# Replacements in an antibody Fv directed at immunity protein 51

The target is immunity protein 51 of a polymorphic toxin system from Actinomycetes: MSYTLAFWSGGVDLDPADTYRRFGDTGAVDGVEPVDRQLVVQSFAERLPGWTWGGQFLTPPGVDPENGSPVFDVHLGEQLVEFVGYGMTGSAANAVIDAMRALGFRLYDPQTGERFE

The starting Fv, numbered sequentially along each chain, is: VH: QVQLVESGGGVVQPGRSLRLSCAASGFTFSNLAMHWVRQAPGKGLEWVAVILPDPDLKYSVDSVKGRFTISRDNSKNTLFLQMNSLRAEDTAVYYCAKEAEDPLIGNSMDVWGQGTTVTVSS VL: QSVLTQPPSVSAAPGQKVTISCSGSSSNSEYDYVSWYQQLPGTAPKLLIYDDGQRPSGIPDRFSGSKSGTSTTLGITGLQTGDEADYYCGTRDRKLFSYVFGGGTKLTVL

In silico complex, binder last:
């Protein structure tokens, strides 16, 4: 069971569900700001000490992925950053959301269709 | 220093089983997704299976589902492929490959083993 | 289900430039990173180019990559006889963890 957290910046007048679908269809959406992928990775290292990257996989500290601990499959796109969480806890999700918000990204929840400030 | 070494290949009859191993060294094995990729004689690369850092998260190409099982032992830095109900079309060189450590490289397979040959023939 | 289409072969003379295309047909977004792999005769594949045209350590800058929508191109300049190999593009399905390779392109240096 996975849960996806999607993030982009800008596109404030765009319909969120349509914008998310258009990333899937075309890969780029006019009005959405580009992602500085290196800055995202650097900021996570600074804001979330002890979280580790293994390639695209991001793991919170103090957990054992062999025993069903949280792990995120992270897609660092040109305009969209997605975290697909497996075994995701509320505290892990909030940590990701807070770190992305500090970078100026707004959460979109594809499971509910809700866009957050 | 990073090294992947496959073993367990051989010549077997259709319907039999083989278990492939891939010994990993020189990197933090438990943090990375690992792949099996095969190449039939004179043919291109075909992805076979992946296992994520969480060993319960694993996926395979449809043609091997129900017959092949990827697994890993993180304490021994070893990747496995259990191949059951082998068919002639499974004849190939089987490579193990690791995903890159750098999140900015994404899901690229940056280090490959030299492969182990499986021949399924009657 | 992504299908990556490559030309089966390309050829050019030493010192010249060649490009190898990789065209996808998929409902998936460009968030599927496309990588290029080189397979010299009798050897295992090696990573040649990854996302946004980056080169791993040890890959000379005469190898380049670009991406436009669902199409990706490998460029090789200053061709050498040692570049004669099979070249594969590869990508991961964004929603599934399945991976797919293109059919491969045989480069002949004449």
């Amino acid at each position: 069971m996975s849960y996806t957290l999607a993030f982009w910046s800008g596109g404030v007048d765009l319909d969120p569900a349509d914008t998310y679908r258009r990333f899937g269809d075309t890969g780029a959406v006019d009005g959405v700001e580009p992602v500085d992928r290196q800055l995202v990775v650097q900021s996570f290292a600074e804001r979330l000490p002890g979280w580790t990257w293994g390639g695209q996989f991001l793991t919170p500290p103090g957990v054992d992925p062999e025993n069903g601990s949280p792990v995120f499959d992270v897609h660092l796109g040109e305009q969209l950053v997605e975290f697909v969480g497996y075994g995701m806890t509320g505290s892990a999700a909030n940590a990701v959301i807070d770190a992305m918000r500090a970078l100026g990204f707004r959460l979109y929840d594809p499971q509910t269709g809700e866009r957050f400030e | 220093q990073v090294q992947l070494v496959e073993s367990g290949g051989g010549v077997v009859q259709p319907g039999r089983s083989l278990r492939l191993s891939c010994a990993a060294s020189g990197f933090t094995f438990s943090n990375l997704a690992m792949h099996w990729v095969r190449q039939a004689p004179g043919k291109g690369l075909e992805w076979v299976a992946v296992i994520l850092p969480d060993p319960d998260l694993k996926y395979s190409v449809d043609s091997v589902k129900g017959r092949f099982t990827i697994s890993r032992d993180n304490s021994k830095n070893t990747l496995f492929l259990q191949m059951n109900s082998l068919r002639a079309e499974d004849t190939a060189v089987y490579y193990c490959a690791k995903e890159a450590e750098d999140p900015l490289i994404g899901n690229s397979m940056d280090v490959w083993g030299q492969g182990t040959t499986v021949t399924v023939s009657s | 289900q992504s299908v990556l289409t490559q030309p089966p072969s390309v050829s050019a003379a030493p010192g010249q430039k060649v490009t190898i295309s990789c065209s996808g047909s998929s409902s998936n977004s460009e968030y599927d990173y496309v990588s290029w792999y080189q397979q010299l005769p009798g050897t295992a594949p090696k990573l040649l180019i990854y996302d946004d045209g980056q080169r791993p350590s040890g890959i000379p800058d005469r190898f380049s990559g670009s991406k436009s929508g669902t199409s990706t191109t490998l460029g090789i300049t200053g061709l050498q006889t040692g570049d004669e190999a099979d070249y594969y593009c590869g990508t991961r399905d964004r929603k599934l963890f399945s991976y797919v390779f293109g059919g491969g392109t045989k480069l002949t240096v004449l």

Every structure and binding effect described here is predicted by computation, not measured.

1. VL Y31F, in CDR-L1, leaves predicted affinity about the same. Neither ring makes steady contact with the target, which suggests that the hydroxyl contributes little. Some contacts elsewhere rearrange without net benefit, and the starting design remains the template, the best design so far.

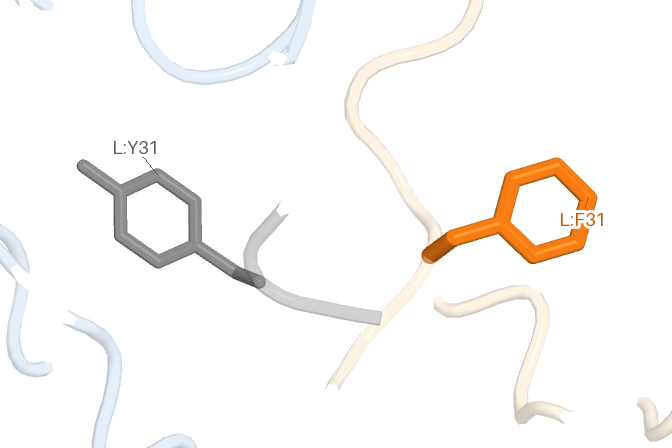
VL Y31F, with the old binder laid onto the new pose, shows the old side chain gray and the new orange; target residues, blue in other close-ups, are too distant to appear. Dashes in these pictures mark polar contacts in a single prediction; the description keeps to bonds found in a majority of the models.

2. VH L52A/M109L with VL S27G raises predicted affinity. In CDR-H2, the small VH A52 still lies against target F57, as leucine did. VH position 109 makes no steady contact with either side chain, while VL G27 now grazes target G24 and D25. Nearby, VL Y33 gives up a hydrogen bond to the target L76 backbone and settles against target R37 and E78. No single replacement can be credited, and all three enter the template.

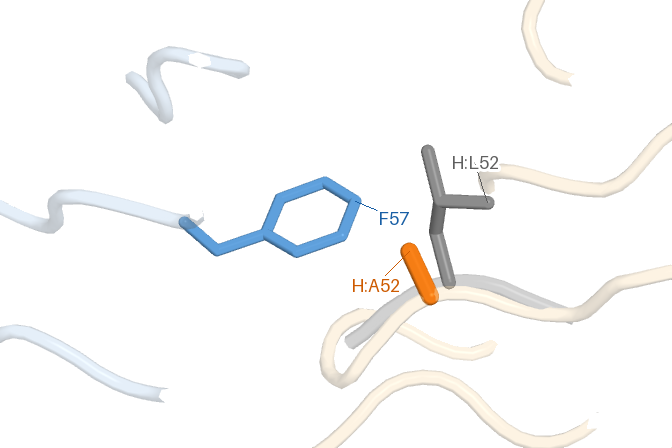
VH L52A is shown beside target F57.

3. With VH N31F and VL F97Y, predicted affinity is essentially unchanged. In CDR-H1, VH F31 meets target T52 and P65, whereas asparagine only brushed target G54. In CDR-L3, VL Y97 loses the phenylalanine's contact with target F57 and just reaches target D73. The salt bridge from VL R94 to target E82 also disappears. Gains and losses may cancel, and the template is kept.

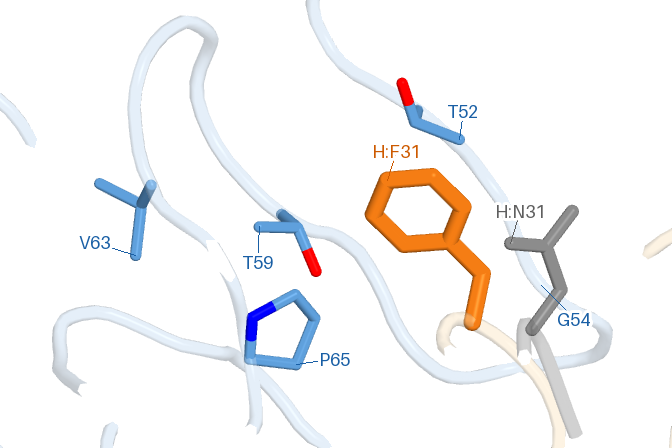
VH N31F is shown with target T52, G54, T59, V63 and P65.

4. VH N31Q/N107H makes no appreciable difference to predicted affinity. VH Q31 only skims the target, much as asparagine did. In CDR-H3, VH H107 turns a glancing contact with target Q56 into packing and a hydrogen bond. A new hydrogen bond may merely repay the cost of removing water from its partners. Neither replacement is retained.

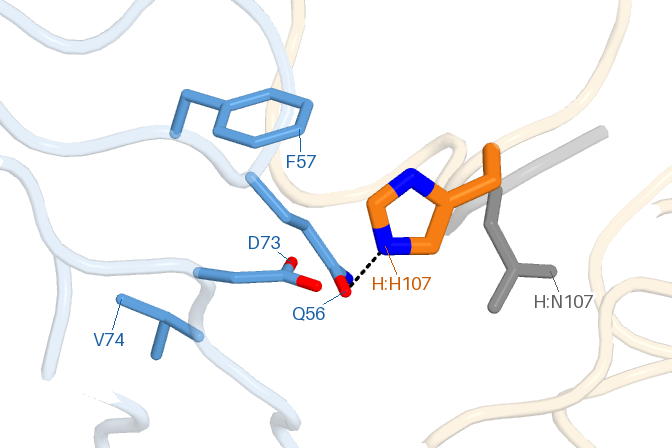
VH N107H is shown with target Q56, F57, D73 and V74.

5. VL Y33H/R94F roughly matches the template in predicted affinity. VL H33 preserves the tyrosine's packing and hydrogen bond with target R37, but bonds to the target backbone at L76 instead of E78. VL F94 rests on target H75 as arginine did, though it cannot form the salt bridge to target E82. That bridge appears dispensable in this combination, and the template stands.

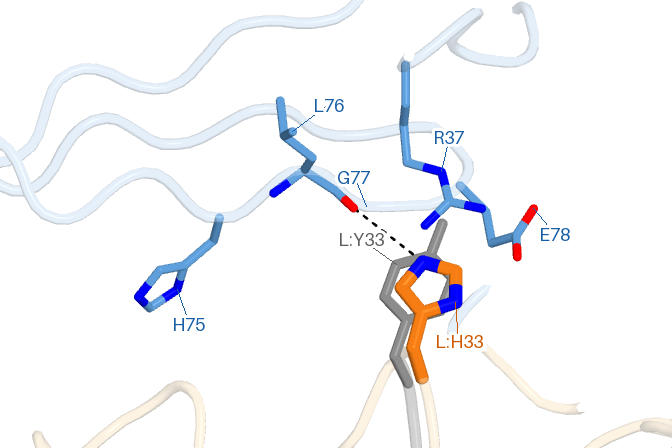
VL Y33H is shown with target R37 and H75 through E78.

6. VH P103S lowers predicted affinity sharply. The proline, in CDR-H3, sits against target V41 and W53. Serine offers less nonpolar surface and frees a backbone that proline restrains, so it probably costs both packing and loop shape. The variant cannot be placed reliably on the target, leaving its contacts unknown, and proline stays.

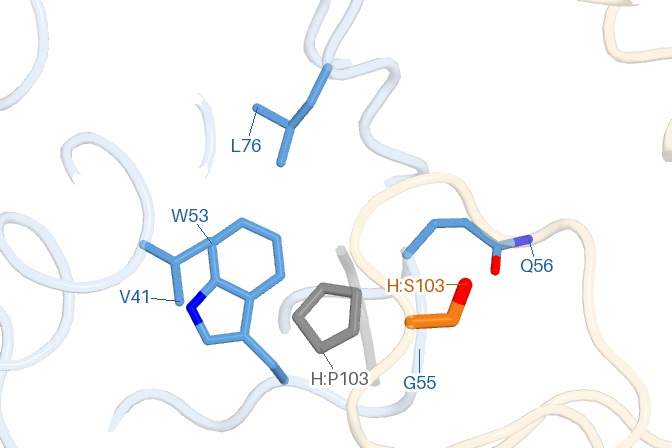
VH P103S is shown with target V41, W53, G55, Q56 and L76.

7. For VH P53F/L104V, predicted affinity is much lower. In the template, VH P53 contacts target F57, and VH L104 lies along the target helix at R37, Q38 and V41. Phenylalanine may distort CDR-H2, and valine may be too short for the helix. With no dependable model of this complex and two changes at once, the cause is unresolved. Both are discarded.

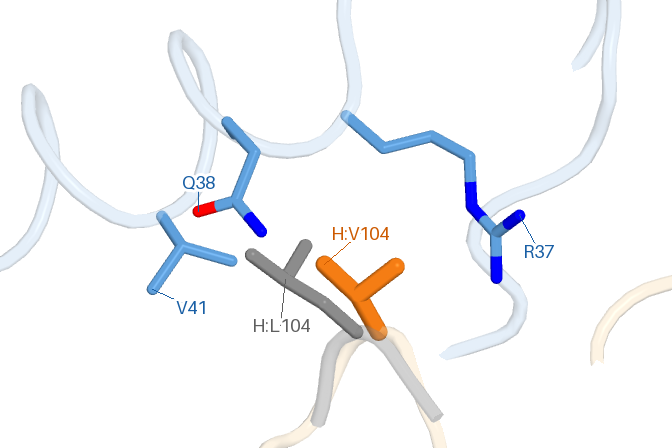
VH L104V is shown with target R37, Q38 and V41.

8. VL Y33H alone leaves predicted affinity about level. Histidine again keeps the contacts with target R37 and moves the backbone hydrogen bond from target E78 to L76. Either polar ring seems to serve here, and the template keeps tyrosine.

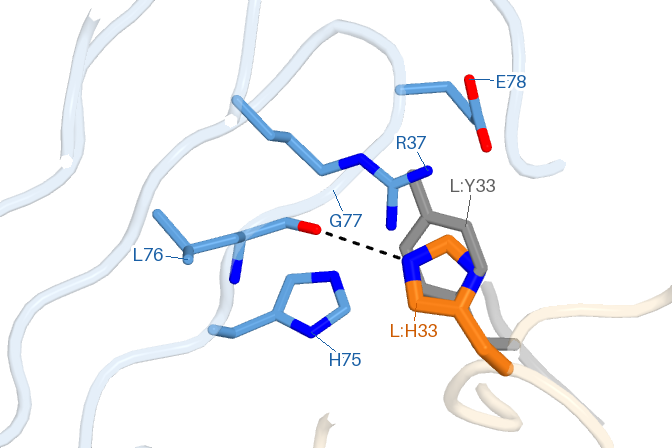
VL Y33H is shown near target R37, H75, L76, G77 and E78.

9. VH L104F with VL G27I/R94Y gives lower predicted affinity. VH F104 touches the same helix residues as leucine, while VL I27 loses the glycine's faint contacts. VL Y94 leaves target H75 and E82 to hydrogen-bond with target Q56 and lie against D73. The whole Fv shifts, and VL Y33 loses its packing against target R37. Added bulk may force a poorer fit, but no one replacement can be blamed, and none is kept.

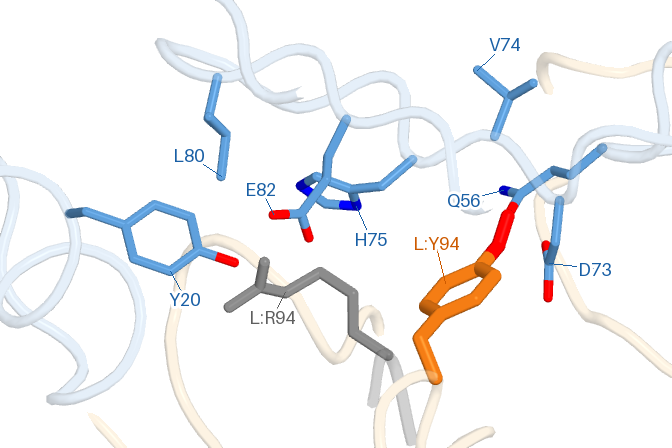
VL R94Y is shown with target residues including Q56, D73, H75 and E82.

10. VL Y33Q/F97Y has little effect on predicted affinity. VL Q33 bonds to the target L76 backbone but lacks the tyrosine's contacts with target R37 and E78. As in variant 3, VL Y97 trades target F57 for a light touch on D73, and the bridge from VL R94 to target E82 is lost. These VL contacts appear adaptable, and the template is unchanged.

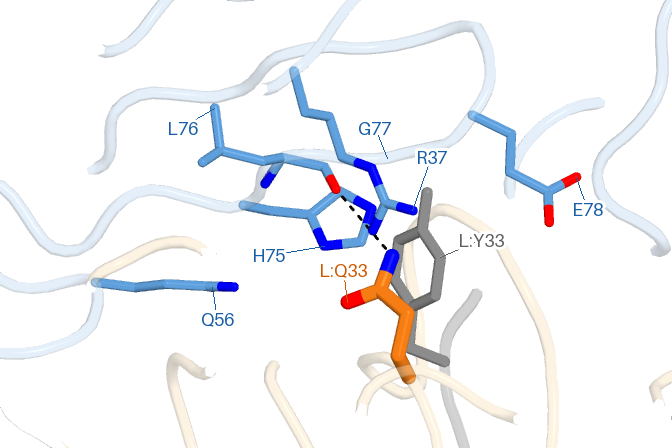
VL Y33Q is shown with target R37, Q56 and H75 through E78.

11. VL F97H yields higher predicted affinity. Phenylalanine lay against target F57, whereas histidine only grazes target Y86, so the contacts do not explain the gain. A smaller polar ring may suit the neighborhood of target D73 and Y86. VL H97 joins the template.

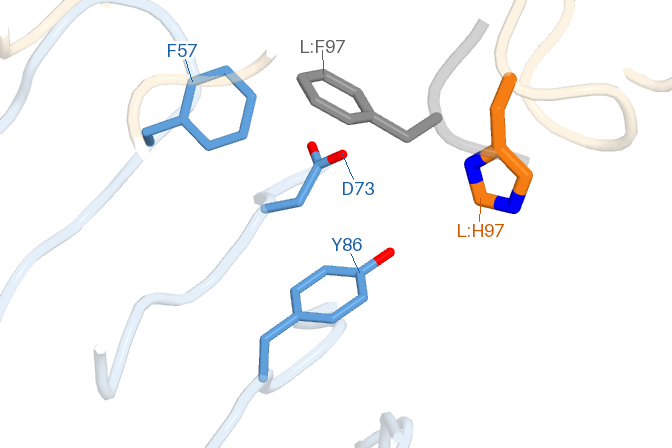
VL F97H is shown with target F57, D73 and Y86.

12. VH L32Y causes a large fall in predicted affinity. Both side chains contact target G54, and the variant even gains VL contacts elsewhere, so the contacts offer no clear cause. Because glycine has no side chain, this CDR-H1 position meets the target backbone directly, where a bulky ring may fit poorly. Leucine is retained.

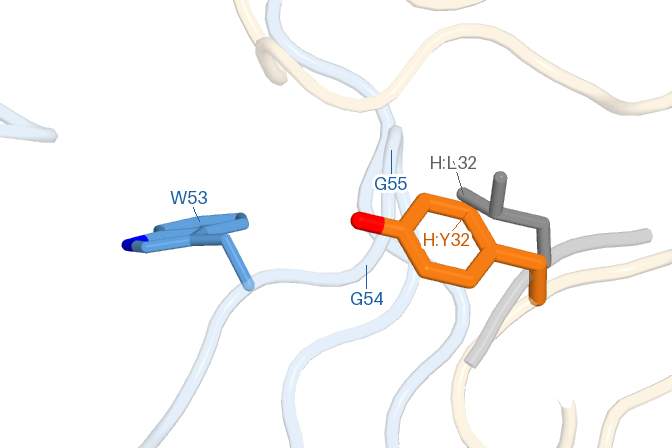
VH L32Y is shown with target W53, G54 and G55.

13. With VH A33R/P53L/L104P, predicted affinity is far lower. The template's VH A33 and P53 both touch target F57, and VH L104 covers the helix. No trustworthy bound structure emerges for the variant. A long charged side chain beside target F57 and altered backbone constraints in two loops are all plausible causes. The set is rejected.

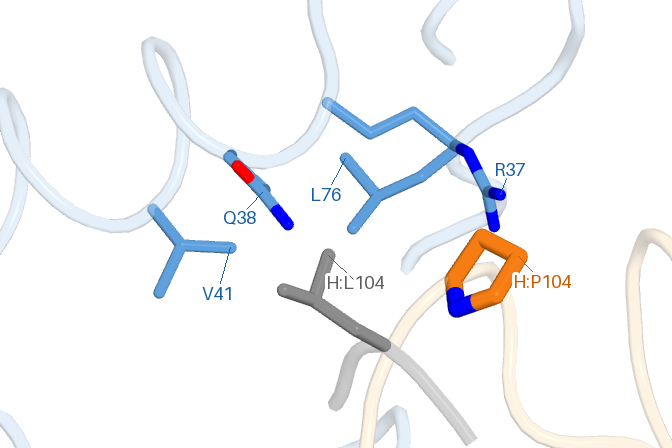
VH L104P, laid onto the earlier design's pose, is shown with target R37, Q38, V41 and L76.

14. VH D102T reduces predicted affinity greatly. Aspartate and threonine both make only marginal contact with target G55, but the neighboring VH P103 exchanges its contact with target V41 for one with L76. The aspartate may therefore act indirectly, by shaping CDR-H3. It stays in the template.

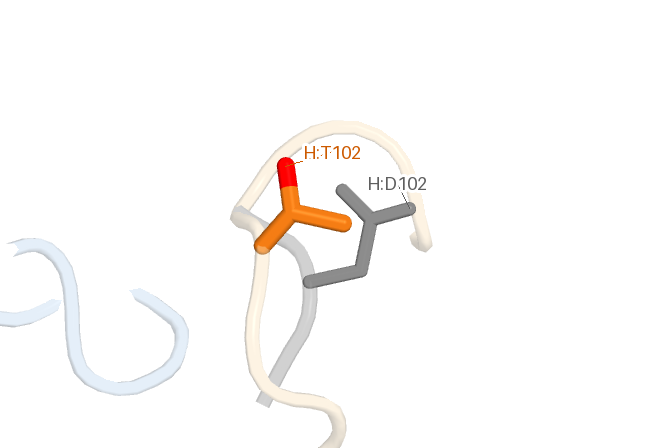
VH D102T is shown with no target residue close enough to be drawn.

15. VH N31T/A52W brings higher predicted affinity. VH T31 rests on target T52, where asparagine only brushed G54. VH W52 keeps the alanine's contact with target F57 and extends across D73 and Y86. Since shrinking leucine to alanine here also accompanied a gain, the flat ring's reach may matter more than size alone. Neither replacement is tested separately, and both are carried forward.

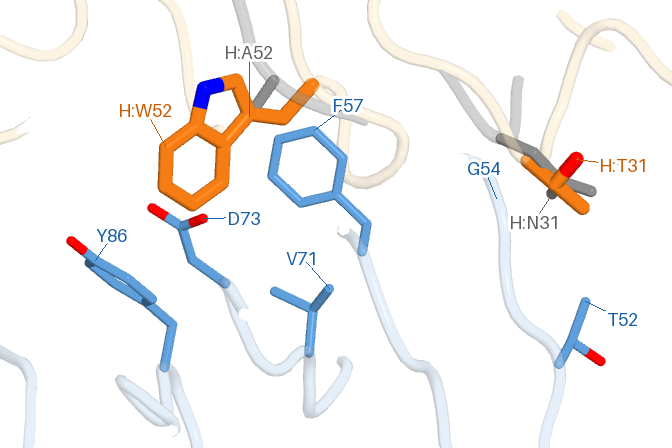
VH N31T/A52W is shown with target T52, G54, F57, V71, D73 and Y86.

Variant 15 is the best overall, with far higher predicted affinity than the start and a confidently modelled interface. It carries VH N31T/L52W/M109L and VL S27G/F97H: VH: QVQLVESGGGVVQPGRSLRLSCAASGFTFSTLAMHWVRQAPGKGLEWVAVIWPDPDLKYSVDSVKGRFTISRDNSKNTLFLQMNSLRAEDTAVYYCAKEAEDPLIGNSLDVWGQGTTVTVSS VL: QSVLTQPPSVSAAPGQKVTISCSGSSGNSEYDYVSWYQQLPGTAPKLLIYDDGQRPSGIPDRFSGSKSGTSTTLGITGLQTGDEADYYCGTRDRKLHSYVFGGGTKLTVL

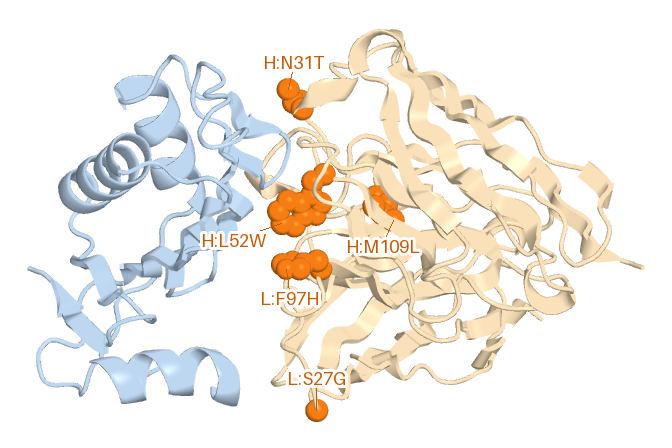
The final complex shows the target in pale blue and the Fv in pale orange, with side chains that differ from the start as orange spheres.

The predictions favor close, largely nonpolar packing from VH. Target F57 is met by VH A33, P53 and the broad ring of W52, while target G54 prefers leucine to tyrosine at VH 32. In CDR-H3, proline at VH 103 covers target V41 and W53, leucine at VH 104 fits the helix, and aspartate at VH 102 is favored despite its slight contact.

VL supplies polar partners. In the final model, VL D51 pairs with target R37, VL R92 pairs with target D73, and VL H97 hydrogen-bonds to target Y86. VH 31, VH 107 and VL 33 tolerate some variety. The predictions argue against VH L32Y, D102T and P103S individually, and call for caution at VH 33, 53 and 104, where losses arise in combined replacements.